# Minibinder design against a Massilia fimbrial protein

The target is a fimbrial protein from Massilia.

Target sequence: MKNLRPTKLLRPLAVQLGITCCAVMLPASASAANFYSGAHCVPVNGTPVYVDGMVQNASTTSELRVNCPVITDGTRGLEKAGVRVIDYSAASNVFCTLISRSSAARAYAAPRIESSGRGGAQNLDSVGVNGGGAGYRTYFNCVIPRKAPTEQSSGIEAYFALEPL

Starting binder: SLDDLLDYIVERYGWDEFTEYVREEAEKSPDGEVYFDDEGEDDGYAYLAYFDENDHLVIERVRRQ

A model of the two together, with the target as the first chain:
Amino acid sequence: MKNLRPTKLLRPLAVQLGITCCAVMLPASASAANFYSGAHCVPVNGTPVYVDGMVQNASTTSELRVNCPVITDGTRGLEKAGVRVIDYSAASNVFCTLISRSSAARAYAAPRIESSGRGGAQNLDSVGVNGGGAGYRTYFNCVIPRKAPTEQSSGIEAYFALEPL
Amino acid sequence: SLDDLLDYIVERYGWDEFTEYVREEAEKSPDGEVYFDDEGEDDGYAYLAYFDENDHLVIERVRRQ
């Protein structure tokens, strides 16, 4: 059996006092999902540009990594979730992982979802994730490729999450 | 703590590279499990990573035996 030995504790990631109080208005539809704008996504690495309710990567040299928080008030995880990404990169894709983790007990990561080709806006569907009860925090971790000089910026337009009944 | 471990890993490698690393190591493990030690703390805990029946990466804190 092999073990991965982490090298050392690093300075903790900045605690985000994210303003997640934006009202989520469900449309008059059968959907029970909560929808979030990409403007809720906070950077982990790289420099974001916030334009028109979305987050974009205008850097020509570096990828942008963001966490897009999901608010849950259930005792179970998510039934499903998804991200509407903008992929203008010829060389790389936008990819996201749905994460649910507690500070001490467990973390869950759903299989990665990824844009395909260079098609601009794409709806990516994620399977749900366990966790999401008391003491868990749930979010998409997304990687947005750098912008080649002749391309438009890639980004996250919006995302959604559906809690089980 | 689990948070400190994961924050370090994610900052340095990202979730995508970490997931692939665990997948490769789990394939070599007879039980499909990968153990981690936290060198910075000897609190009687270790960390176990594996993939569940839905192919989700799971990391959990376990009491060191």

All structures and binding effects here are computed rather than measured, and may be mistaken.

## Trial 1: E60R

E60R is predicted to diminish binding. In the binder's third strand, E60 forms a salt bridge with target R106. Arginine still touches R106 but puts positive charge near it and target R11, and the binder shifts. The lost salt bridge and added repulsion are likely causes.

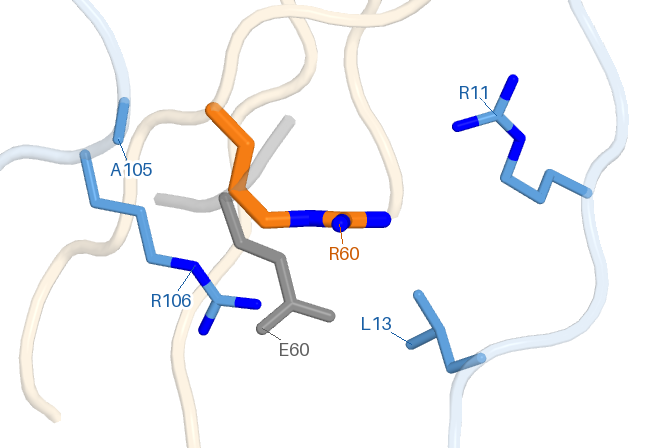
E60R beside target R11 and R106, with the old side chain gray, the new one orange and target residues blue. Each close-up shows one of several predicted models, with close polar atoms joined by dashes; the description keeps to bonds found in a majority of the models.

## Trial 2: D7P/E25N/D55F

With D7P/E25N/D55F, predicted affinity falls sharply. No reliable binding arrangement emerges. Proline removes the acid that pairs with target R101 and may disrupt the first helix, while E25 has no steady contact to lose and D55 only grazes target P111. D7P is a plausible cause, but it is not tested alone.

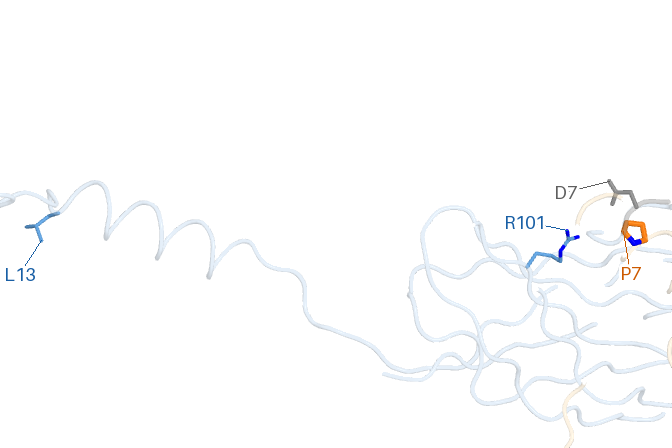
D7P with target L13 and R101.

## Trial 3: E60Y

The E60Y variant is expected to be a weaker binder. Tyrosine lies against target R106 but cannot form a salt bridge, and the binder moves. Since a neutral replacement also suffers, the negative charge itself appears useful here.

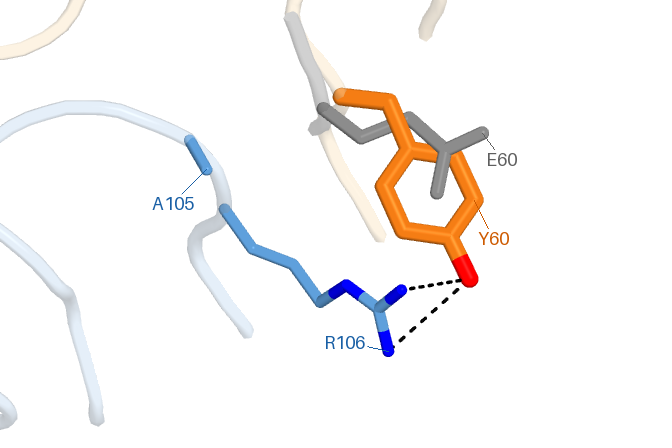
E60Y with target A105 and R106.

## Trial 4: H56N

H56N is predicted to boost binding and becomes the current lead. In the third strand, histidine rests against target A110, P111 and V127 and hydrogen-bonds to the G128 backbone. Asparagine keeps that bond, adds one to the N130 backbone and settles against A109 and V129. As the binder repositions, its D52 also bonds to target N130. The smaller polar side chain may fit this loop more closely.

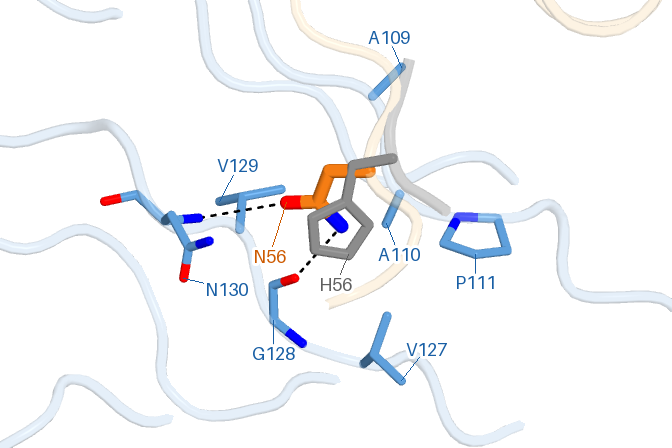
H56N with target A109 to P111 and V127 to N130.

## Trial 5: N54I

Predicted affinity holds about steady with N54I, which is not kept. This binder loop position trades a hydrogen bond to target N130 for packing against V129 and N130, while binder E53 picks up a bond to N130. Gains and losses may cancel.

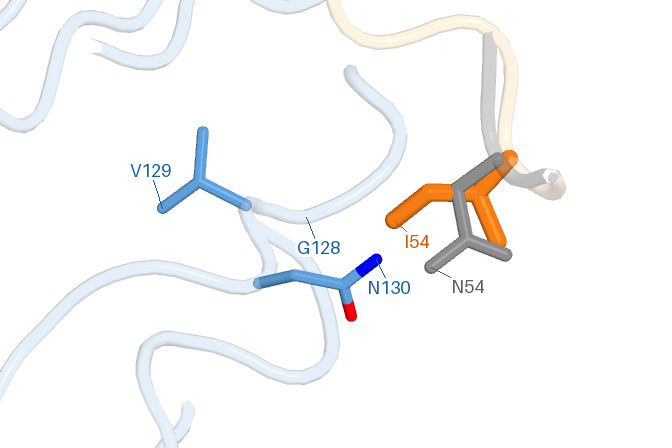
N54I with target G128, V129 and N130, the old binder overlaid on the new pose.

## Trial 6: N54R

Predicted affinity rises with N54R, which joins H56N in the current lead. Arginine preserves the hydrogen bond to target N130, lies along G128 and N130, and reaches the L78 backbone. Binder E53 bonds to N130 as it does with isoleucine, so the advantage more likely comes from arginine's length and hydrogen-bonding tip.

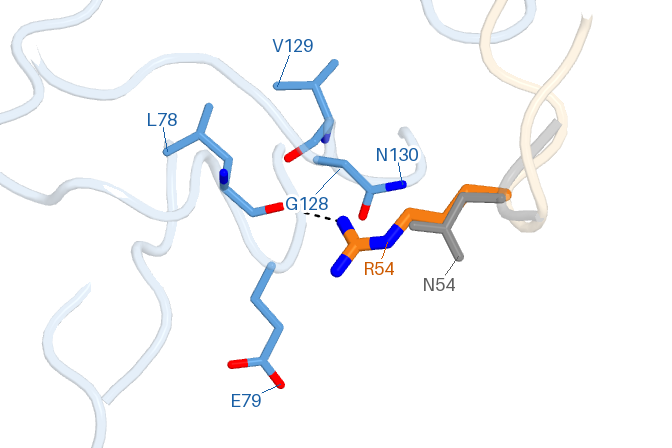
N54R with target L78, G128 and N130, the old binder overlaid on the new pose.

## Trial 7: D7E/Y50M/D55Y

D7E/Y50M/D55Y is expected to be a much weaker binder. E7 keeps its charge but loses the salt bridge to target R101, M50 gives up a marginal contact with R106, and Y55 only brushes P111, which aspartate rests against. Binder D3 also loses backbone hydrogen bonds to target R101 and S103. The first helix seems less well anchored, though no single mutation can be blamed.

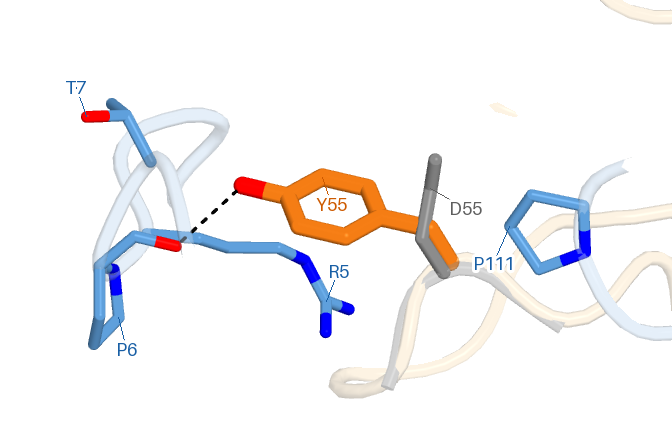
D55Y with target R5, P6, T7 and P111.

## Trial 8: V10E

V10E leaves predicted binding essentially unchanged and is not carried forward. Valine in the first helix has no steady target contact, whereas glutamate forms a salt bridge with target R101 and a hydrogen bond with Y139. The cost of partly burying a charge, or binder D3's lost backbone bond to target S103, may offset these gains.

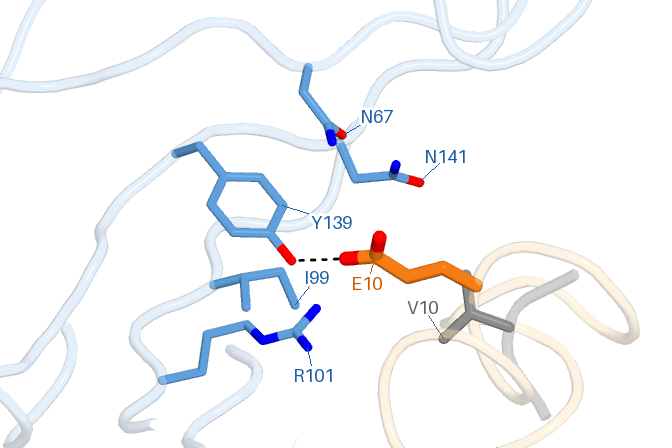
V10E with target N67, R101 and Y139.

## Trial 9: D3M

Predicted affinity falls with D3M. Aspartate, near the start of the first helix, forms salt bridges with target R101 and R137 and backbone hydrogen bonds with R101 and S103. Methionine retains only packing against S103, suggesting that this basic patch needs an acid.

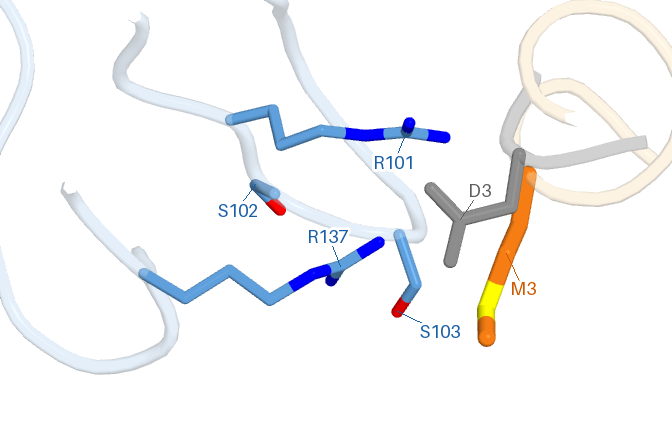
D3M with target R101, S103 and R137.

## Trial 10: D7E/Y35K/N56H

D7E/Y35K/N56H is predicted to diminish binding greatly. E7 again fails to pair with target R101, and K35 loses the first strand's contacts with target T7 and L9. H56 keeps the bond to target G128, but binder D52 and E53 let go of N130. The reversal at 56 probably contributes, given trial 4, although the effects cannot be separated.

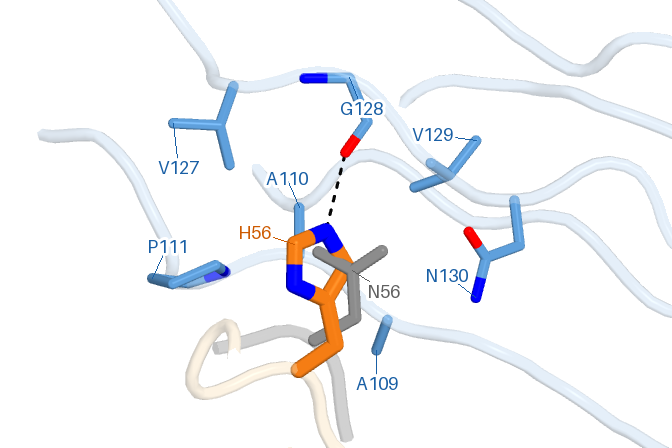
N56H with target A109 to P111 and V127 to N130.

## Trial 11: D3I/F18V/D31L

Predicted affinity drops steeply for D3I/F18V/D31L. Like methionine, I3 touches target S103 but forfeits the salt bridges to R101 and R137. V18 loses contact with target M1, L31 loses a faint one with L9, and binder L2 leaves target A104 and R106. Removing D3 likely explains part of the decline.

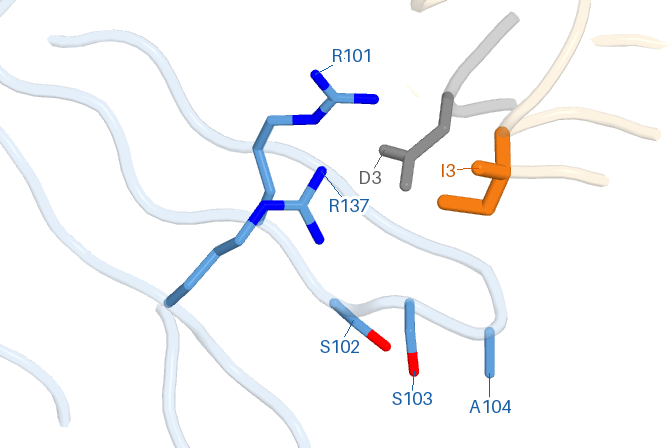
D3I with target R101, S103 and R137.

## Trial 12: F36V/E39Q/D52E

F36V/E39Q/D52E is expected to bind about as well as the current lead, which stays in place. V36 loses contact with target L4 and Q39 loses a salt bridge to R5, while E52 preserves the hydrogen bond to N130. The contacts near the target's N-terminus may matter little, or binder R54's new ones with target E79 and V127 may compensate.

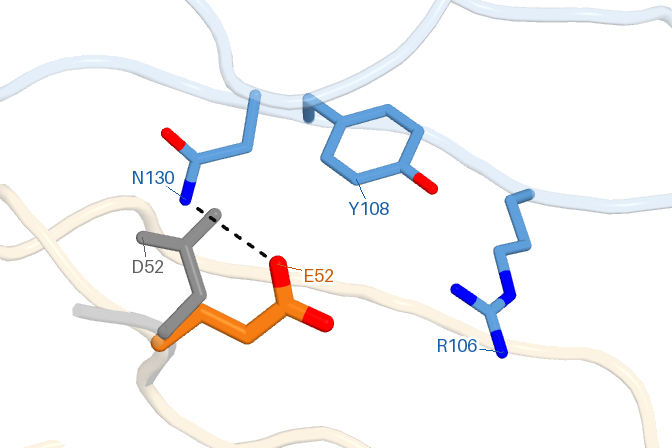
D52E with target R106, Y108 and N130.

## Trial 13: D31Q

D31Q makes no clear difference to predicted affinity and is set aside. This binder loop residue only skims target L9 as aspartate and has no steady contact as glutamine, so little appears to be at stake.

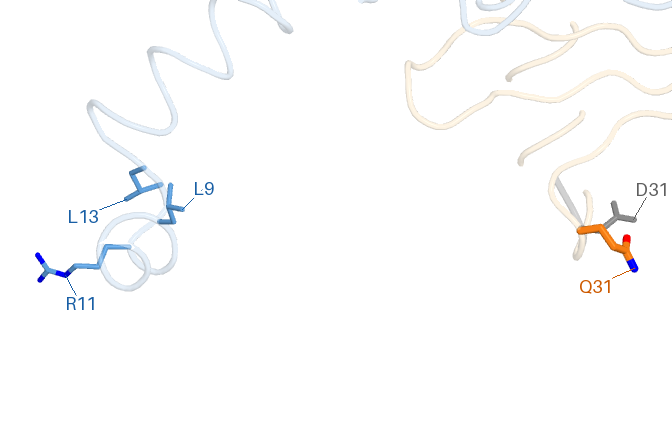
D31Q with target L9, R11 and L13.

## Trial 14: N56G

The N56G variant is expected to be a far weaker binder. Glycine loses the hydrogen bond to target G128 and the packing with V129, keeping just a trace of contact with A109. Binder D52 and E53 also release target N130. The asparagine side chain seems to hold this region in position, and glycine may loosen the strand as well.

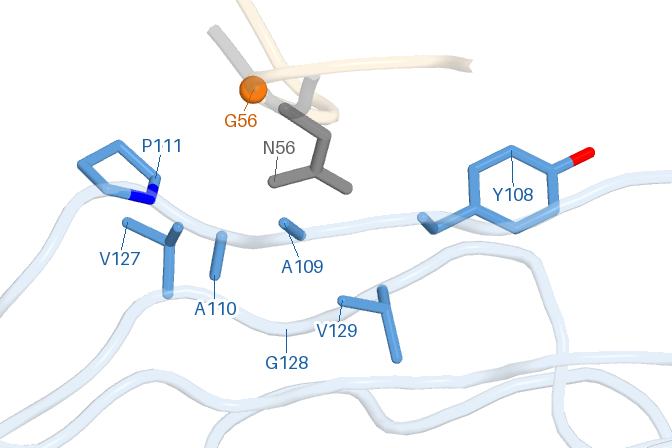
N56G with target A109, G128 and V129.

## Trial 15: N56L

N56L is predicted to diminish binding. Leucine nestles against target Y108, A109, A110 and V129, but its side chain cannot hydrogen-bond to G128. Binder D52 and E53 lose target N130, and binder R54 loses L78. Nonpolar packing apparently cannot replace this polar network.

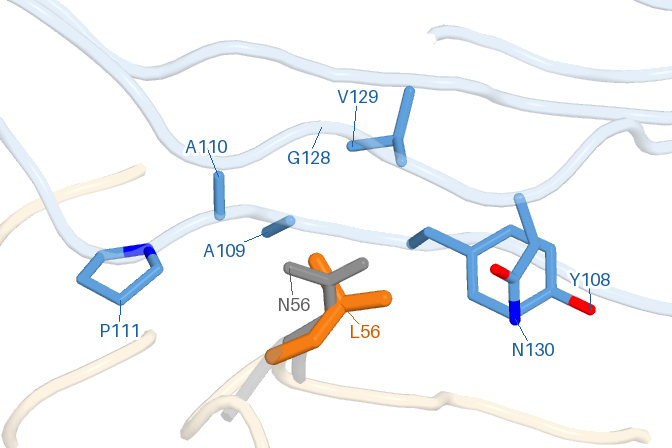
N56L with target Y108, A109, G128 and V129.

## Trial 16: V10E/D16S/A49L

Predicted affinity rises with V10E/D16S/A49L, and all three mutations enter the current lead. In the shifted complex, E10 hydrogen-bonds with target R65, N67 and Y139 instead of pairing with R101. S16, in the second helix, still touches target R112 but gives up aspartate's salt bridge. Position 49, in the second strand, has no steady target contact before or after. Because V10E alone changes little, the gain probably depends on one or both of the other mutations, but the contacts do not show how.

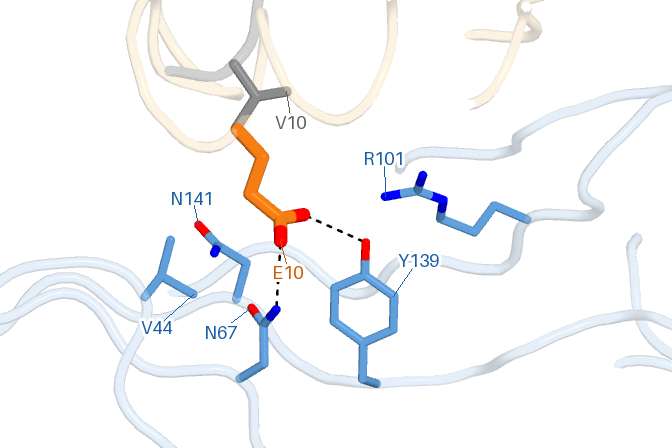
V10E with target N67, R101 and Y139.

## The final design and what the target favors

The best design is that of trial 16, V10E/D16S/A49L/N54R/H56N, expected to be a much stronger binder than the starting sequence.

Final binder: SLDDLLDYIEERYGWSEFTEYVREEAEKSPDGEVYFDDEGEDDGYAYLLYFDERDNLVIERVRRQ

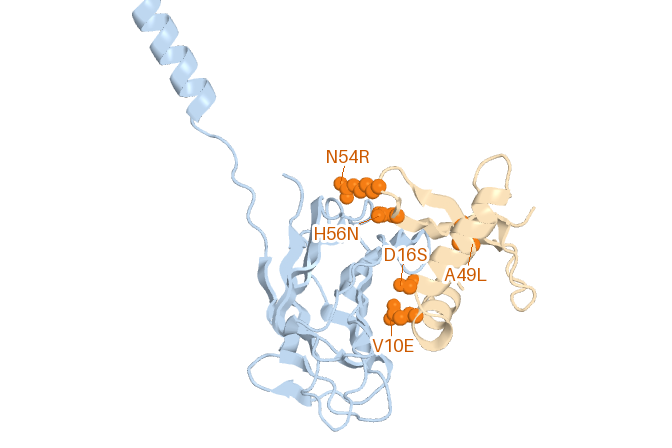
The whole final complex, with the target pale blue, the binder pale orange and side chains that differ from the start as orange spheres.

The predictions favor acids facing the target's arginines: binder D3 at R101 and R137, and E60 at R106. D7 at target R101 also looks worth keeping, although its replacements appear only in combinations. Binder E10 is favored alongside S16 and L49, with no clear benefit alone.

At the target's G128 to N130 loop, the predictions favor a compact hydrogen-bonding asparagine at binder position 56 and a long arginine at 54, with D52 and E53 bonding to N130.

The modelled interface also rests on backbone pairing of binder L57, I59 and R61 with target A109, A107 and A105. Binder L2, L6, W15 and V58 supply nonpolar packing, including W15 against target I99 and V58 against Y108. None of these positions is varied, so their preferences remain untested.

The predictions argue against hydrophobic residues at binder position 3, positive or neutral replacements at 60, and glycine, leucine or histidine at 56.